Substitutions in a minibinder directed at a Hyphomicrobiales cation transporter

The target is a cation transporter from Hyphomicrobiales, with the sequence: MLPDLAPILDQRRFLTIAHHVPGRIRIKFDMTALARLPNIDPAPFADLIKRIRGVKTMRINAAALTLVVDYDCAEIPSPIWARLLVADKAEIEEIFARRLS

The starting minibinder has the 81-residue sequence: MSEEEEDGELSPETLKEMHKTLWKAALEQIERFRKAGVSEERLREYESKLRRIFSKVPSSDKEFEELIRRFMEAQREFYAQ

Predicted structure:
Amino acid sequence: MLPDLAPILDQRRFLTIAHHVPGRIRIKFDMTALARLPNIDPAPFADLIKRIRGVKTMRINAAALTLVVDYDCAEIPSPIWARLLVADKAEIEEIFARRLS
Amino acid sequence: MSEEEEDGELSPETLKEMHKTLWKAALEQIERFRKAGVSEERLREYESKLRRIFSKVPSSDKEFEELIRRFMEAQREFYAQ
Repeated sequence: MLPDLAPILDQRRFLTIAHHVPGRIRIKFDMTALARLPNIDPAPFADLIKRIRGVKTMRINAAALTLVVDYDCAEIPSPIWARLLVADKAEIEEIFARRLS
Repeated sequence: MSEEEEDGELSPETLKEMHKTLWKAALEQIERFRKAGVSEERLREYESKLRRIFSKVPSSDKEFEELIRRFMEAQREFYAQ
């Protein structure tokens, strides 16, 4: 059963990949979104990422609005992360369906 | 931004820059409300609250997180009126 993907689909326009090597990615959230969008909350996005099979550790720096993920490249091909930010809804659903348990 | 800054305690210079950036965004939010016709009485009260929330430059990550929490709470209260 797929989780609600709205946290990714609605918020990704405010996300950038700040640094990425295979096995470790840093994602930054644009804090000015806090003043532009009512009810925006980055935490559900982090919760979805944590559920992807292959995520080893996750660190959140709430003040810097960054998320650092260490992951298993054999489980999560490194290009998948960029796809999460740009791919259409159907592709995102397939990514999660294949990797959520 | 260096990986060390984002993984550890933010520098005083970074916290000051983030505080300034967020305060500027909050003032722009108020101007958008004014342009949309929100009454000056509501805007004055809201701006007064935000000025108190932003009155001190945070000196630690925890203080900036608390500033964000208070800002988000003030926004929710404003939208509920």

All structures and binding outcomes are computed predictions, untested by experiment.

When E65I is introduced into the starting design, the initial parent sequence, predicted binding holds steady. On binder helix 4, glutamate and isoleucine both rest against target A62 and A63, which suggests that this contact does not need a charge. E65 is retained.

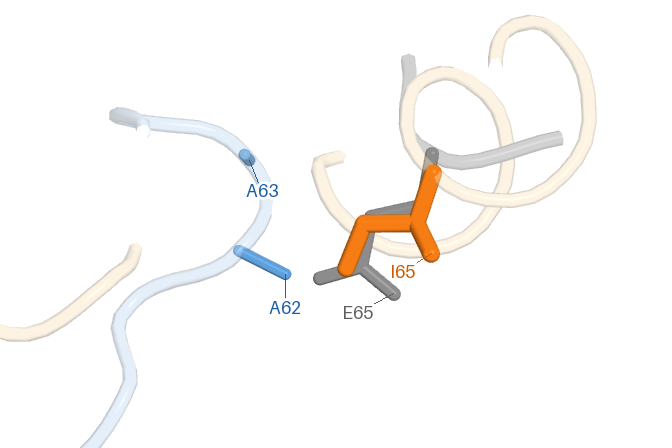
E65I beside target A62 and A63, with the old side chain in gray, the new one in orange and target residues in blue. Only one of the repeated predictions is pictured each time, with dashes for its possible hydrogen bonds; the text goes by what most predictions agree on, which may be fewer bonds.

Under Q29M, the modelled interface becomes weaker. Q29, on binder helix 2, hydrogen-bonds to the backbone of target A35, whereas methionine lies against target R36. Binder R32 also loses its bond to A35. Nonpolar contact appears to be a poor exchange for these bonds, and Q29 stays.

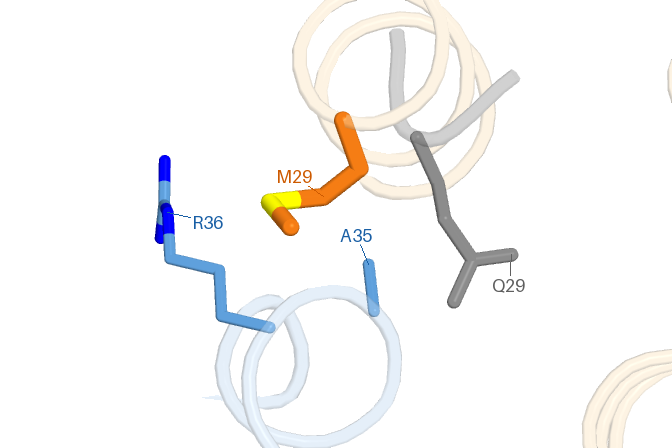
Q29M with target A35 and R36.

The D61N candidate is predicted to bind more strongly than the parent sequence. Both side chains touch target A63 from helix 4, but contacts shift elsewhere. The binder's G8 backbone gains a hydrogen bond to target N61, and binder Q75 gains one to the target A35 backbone. Binder Q29 and R32 lose their bonds to A35, and R32 now sits near the like-charged target R36. Removing the negative charge may let the binder settle more favorably. D61N is carried forward.

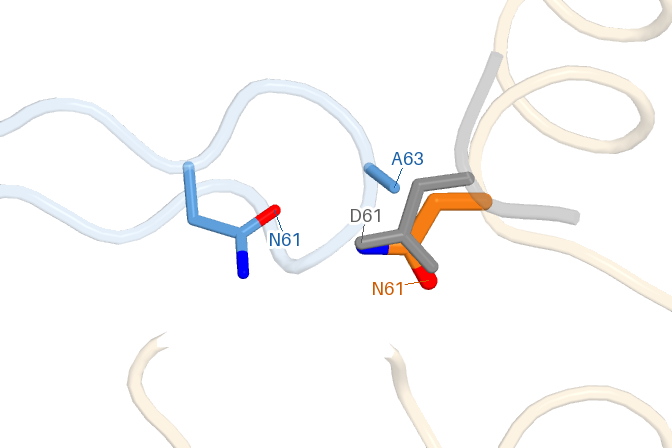
Binder substitution D61N with target N61 and A63.

When S48A is introduced, computed binding is essentially unchanged. Neither serine nor alanine at this helix 3 position makes a persistent contact with the target, and the parent sequence keeps S48.

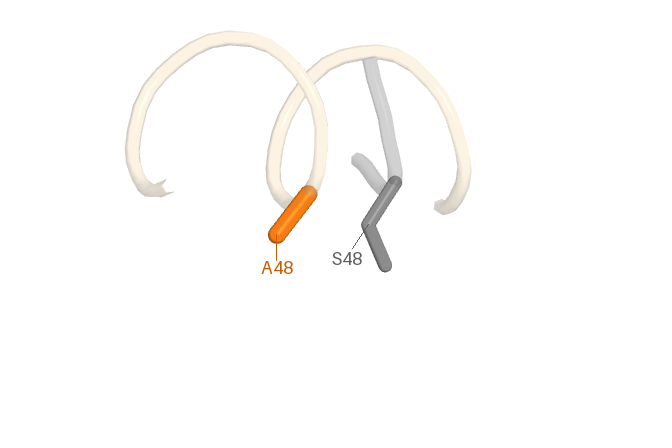
S48A, with no target residue near enough to be shown.

Under Q29N, the interface is expected to weaken. Binder Q29 now lies against target A35 and R36; the shorter asparagine still touches R36 and hydrogen-bonds to the A35 backbone. Binder L22, M72 and Y79 gain contacts, while binder F71 loses its contact with target L34. That loss may matter, but the contacts do not clearly explain the decline. The substitution is dropped.

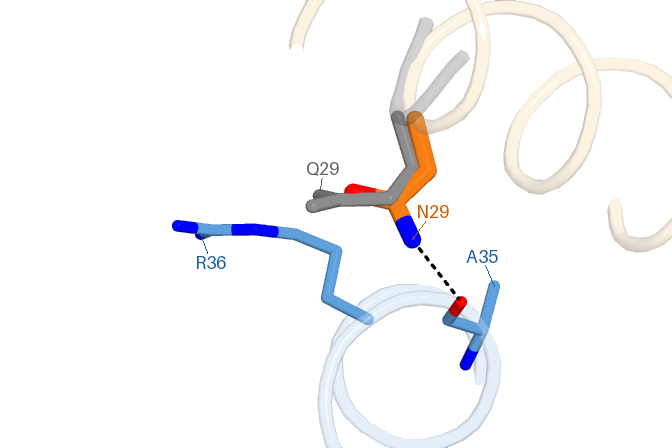
Q29N next to target A35 and R36.

The L10Y candidate has weaker predicted binding than the parent sequence. In the loop after binder helix 1, both residues sit against target A63 and A64. Binder Q29 and R32 regain hydrogen bonds to the target A35 backbone as binder Q75 loses its own, and binder M72 meets target L34. The larger ring may shift how the binder sits, and L10 is kept.

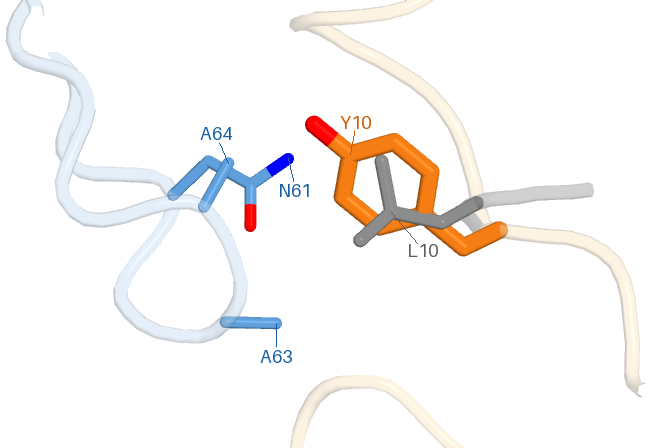
L10Y with target N61, A63 and A64.

When N61E is introduced into the parent sequence, predicted binding declines. Glutamate keeps the contact with target A63 and adds a hydrogen bond to target N61. However, the bonds from binder G8 to target N61 and from binder Q75 to target A35 disappear, and binder R32 returns to A35. Both acidic residues fare worse than asparagine here, suggesting that a negative charge is unfavorable. Binder N61 remains.

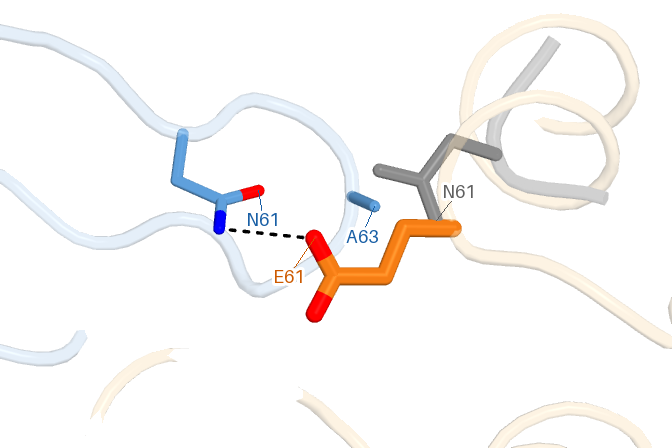
Binder substitution N61E beside target N61 and A63.

Under M18Q, the computed interface becomes stronger. Methionine on binder helix 2 lies against target M31. Glutamine preserves that contact and adds a hydrogen bond to the backbone of target A63. The gain probably comes from a side chain of similar length whose amide tip can pair with the target's main chain. M18Q joins the parent sequence.

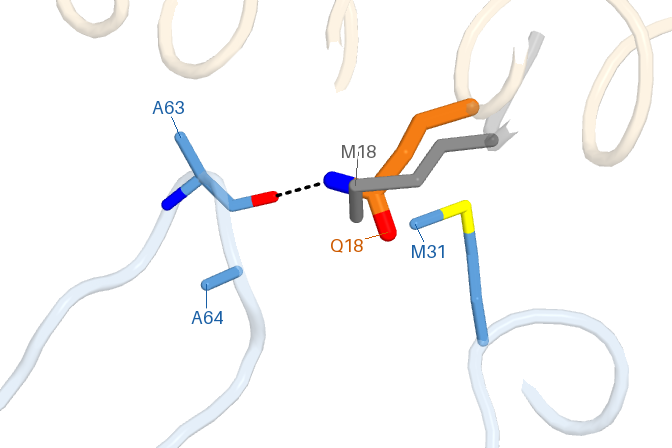
M18Q with target M31, A63 and A64.

The Q29F candidate is expected to bind less strongly than the parent sequence. Glutamine touches target R36 in this background, and phenylalanine touches both A35 and R36, so lost contact is not the explanation. Together with methionine and asparagine, the result suggests that the position favors glutamine's combination of reach and polarity. Q29 is retained.

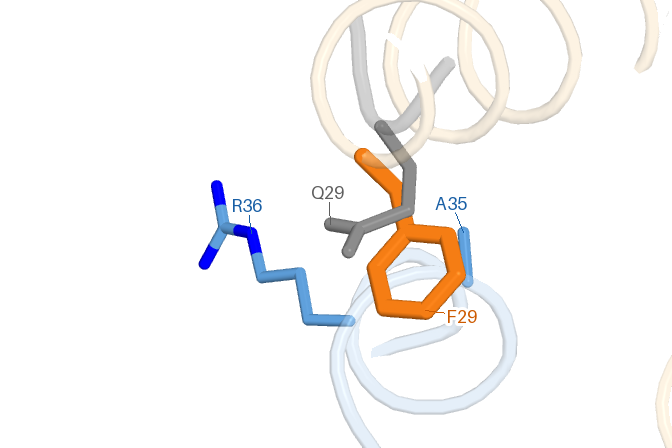
Q29F alongside target A35 and R36.

When S60N is introduced, modelled binding stays about level. The position lies in the loop just before binder helix 4, where neither residue engages the target consistently. The substitution is not adopted.

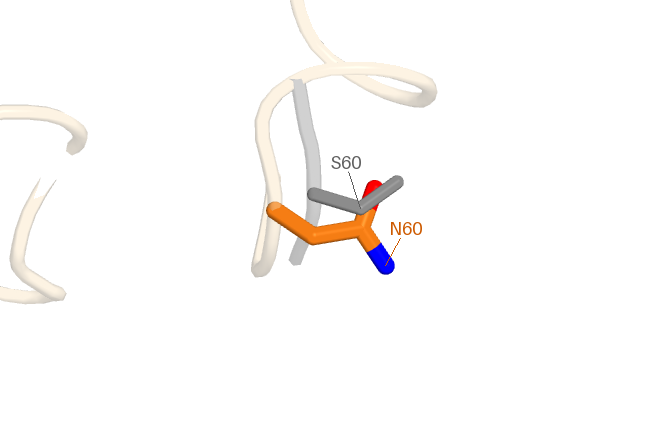
S60N, with no target residue close enough to appear.

Under F64M/M72Q, the predicted interface strengthens. Both positions are on binder helix 4. M64 keeps the contacts that phenylalanine makes with target M31 and A63. M72 only grazes target L34 and I40, whereas Q72 hydrogen-bonds to the I40 backbone. Elsewhere, binder L22 meets target L34, binder R32 replaces Q75 in bonding to the target A35 backbone, and binder E3 loses a hydrogen bond to target H19. The bond from Q72 is a plausible contributor, but neither substitution is tested alone. Both are carried forward.

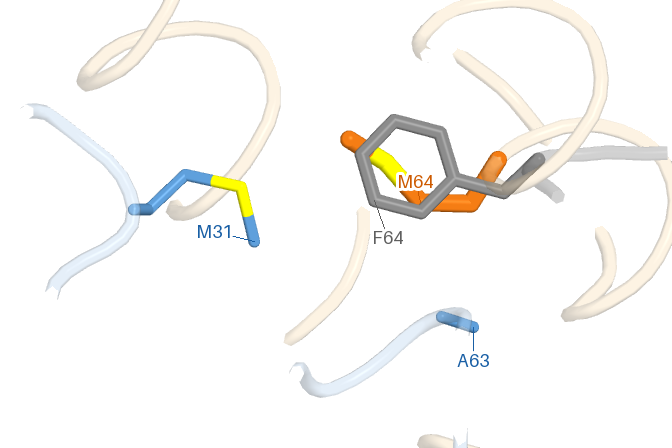
F64M with target M31 and A63.

The M64R/Q75F candidate is predicted to bind far less strongly than the parent sequence. In the parent's helix 4, M64 rests on target M31 and A63, and Q75 hydrogen-bonds to the target L34 backbone. The candidate cannot be placed reliably on the target, so its contacts are unknown. A charge against a nonpolar patch, a bulky ring at position 75, or both could be responsible. Neither substitution is kept.

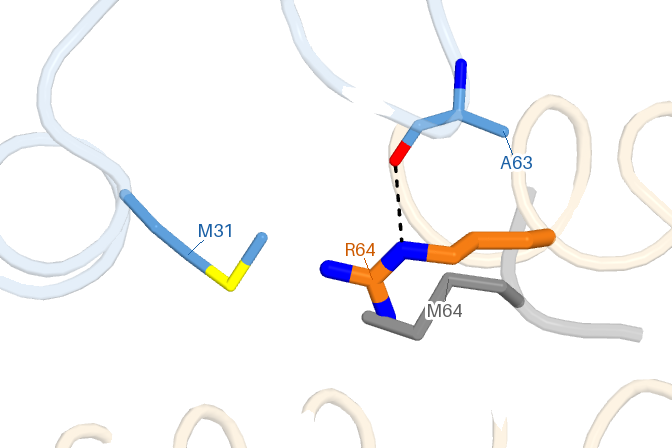
M64R with target M31 and A63.

When A25H is introduced, computed binding falls sharply. Alanine on binder helix 2 sits against target T32, as does histidine, so the contacts alone do not account for the drop. One interpretation is that the helix passes too close to the target here to accommodate a ring comfortably. A25 stays.

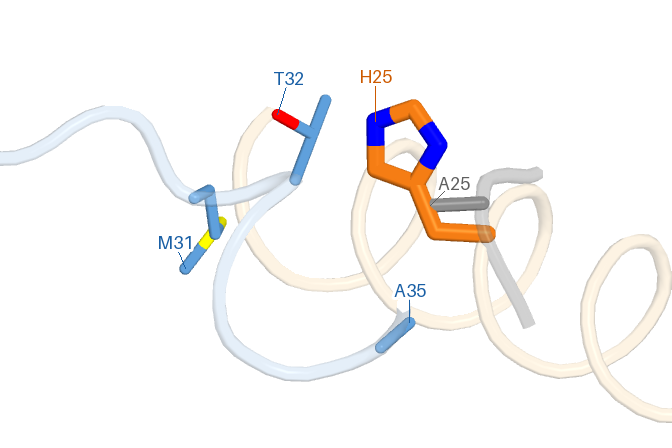
A25H among target M31, T32 and A35.

Under R32Q, the modelled interface weakens. Arginine on binder helix 2 hydrogen-bonds to the target A35 backbone despite lying near the positive charge of target R36. Glutamine removes that charge pairing but makes no lasting contact, although binder Q29 now touches R36. The backbone bond seems to outweigh any repulsion, and R32 is kept.

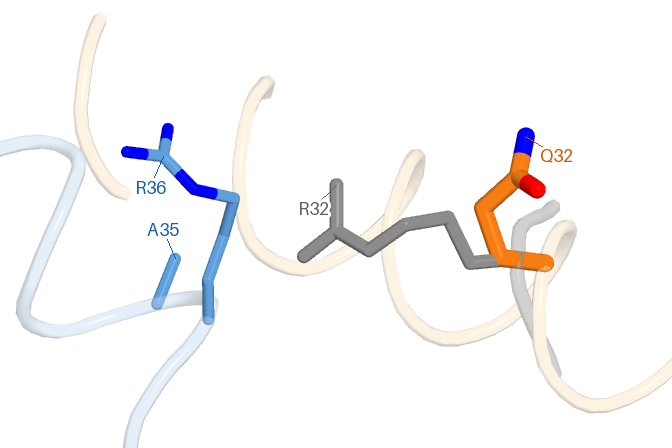
R32Q with target A35 and R36.

The L27R candidate is expected to bind about as strongly as the parent sequence. Although the position is on binder helix 2, neither leucine nor arginine maintains contact with the target, which probably explains why the added charge is tolerated. L27 remains.

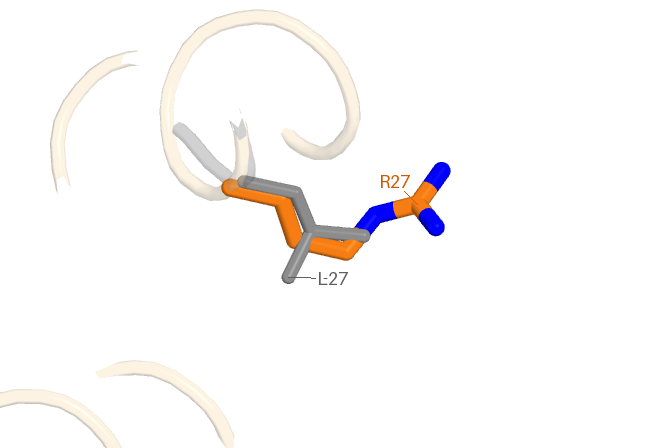
L27R, with no target residue within drawing distance.

When Q75L is introduced, predicted binding improves. Leucine on binder helix 4 gives up glutamine's hydrogen bond to the target L34 backbone and lies against target R36, L37 and P38, where a helix runs into a loop. Binder Q72 takes over bonding to L34. Binder Q29 and I68 gain contacts with target R36 and A63, respectively, while binder R32 loses its bond to target A35. Leucine appears to add nonpolar contact without leaving the L34 backbone unpaired. Q75L enters the parent sequence.

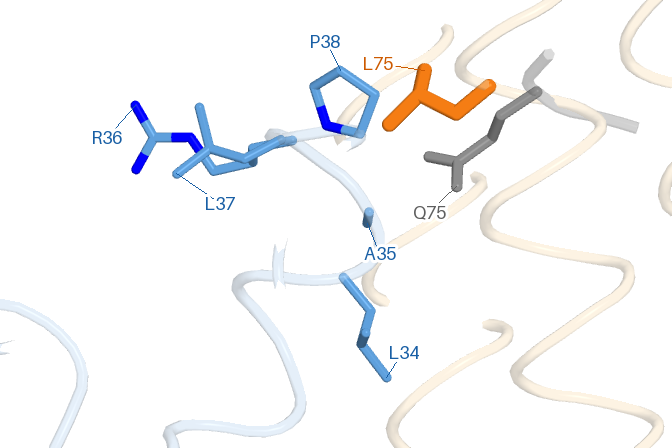
Q75L with target L34, A35, R36, L37 and P38.

Under L22Y/E65L, the computed interface becomes weaker. Y22 on binder helix 2 retains leucine's contacts with target M31 and L34, and binder L65 retains glutamate's with target A62 and A63. Binder T21 gains contact with M31, but binder I68 loses both L34 and A63. The larger tyrosine may disturb this nonpolar cluster, although the effects of the two substitutions cannot be separated. Both are discarded.

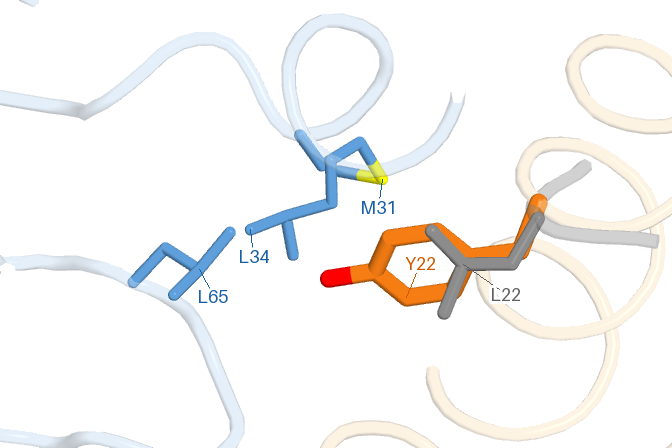
L22Y with target residues M31, L34 and L65.

The Q72V candidate has weaker predicted binding than the parent sequence. Binder Q72 hydrogen-bonds to the backbones of target L34, L37 and I40 and rests against L34 and P38. Valine, short and nonpolar, only brushes L34. Binder I68 also loses target L34 and A63, and binder L75 loses target R36. Glutamine probably anchors this part of helix 4, and it is retained.

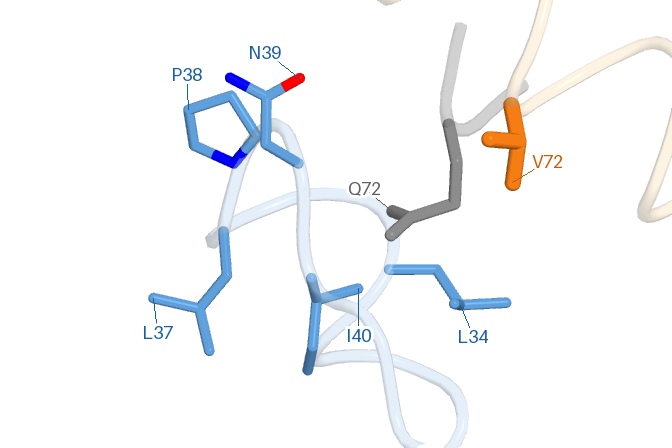
Q72V with target L34, L37, P38, N39 and I40.

When R32Y is introduced, modelled binding holds steady. Binder R32 now lies against the like-charged target R36, while tyrosine makes no stable contact. The contrast with R32Q may reflect the changed parent sequence, in which arginine no longer has a bond to target A35 to lose. The substitution is not carried forward.

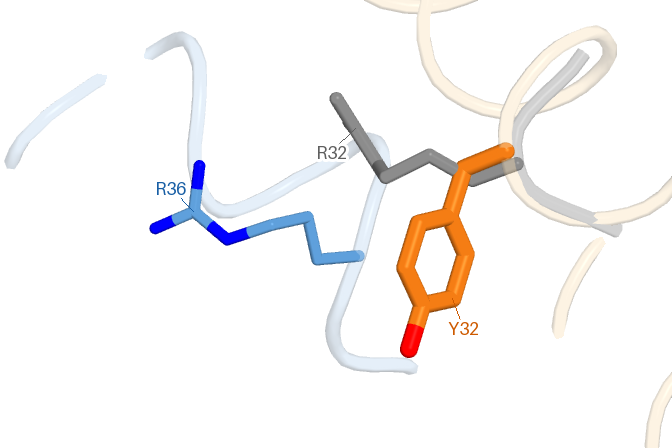
R32Y near target R36.

The best design overall carries M18Q/D61N/F64M/M72Q/Q75L. It is predicted to bind far better than the starting design, and its interface is modelled with confidence. Its sequence is: MSEEEEDGELSPETLKEQHKTLWKAALEQIERFRKAGVSEERLREYESKLRRIFSKVPSSNKEMEELIRRFQEALREFYAQ

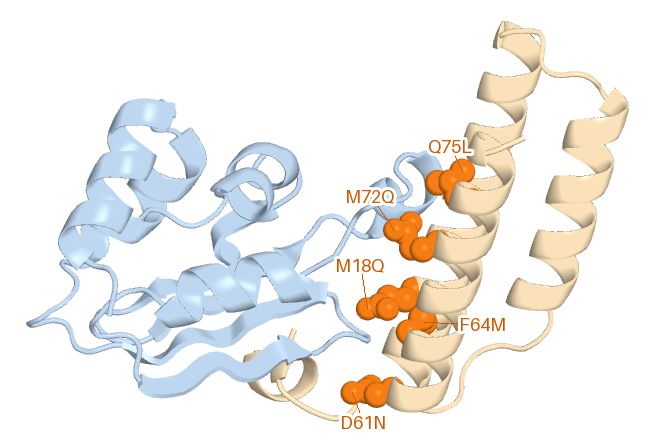
The whole final complex, with the target in pale blue, the binder in pale orange and side chains that differ from the start as orange spheres.

The predictions favor a binder that combines hydrogen bonds to the target's backbone with nonpolar contact around them. Glutamine suits binder position 18, facing target A63, and position 72, facing target L34, L37 and I40. Leucine suits position 75, against target R36 to P38, where binder R76 and Y79 add further backbone bonds. Binder L10, L22, M64, I68 and F71 cover the nonpolar surface formed by target M31, L34, A35, A63 and A64. The models also favor neutral asparagine at binder position 61, a small residue at 25 and glutamine at 29. On helix 1, binder E3 and D7 form salt bridges with target R26, and E6 with target K28, although no candidate tests their importance.

The predictions disfavor an acidic residue at binder position 61, a ring at 10, 25 or 29, methionine or asparagine at 29, and a short nonpolar side chain at 72, as well as the pairs M64R/Q75F and L22Y/E65L. Arginine at 32 appears useful chiefly when it reaches the target backbone, while the single substitutions tried at 27, 48, 60 and 65 make little predicted difference.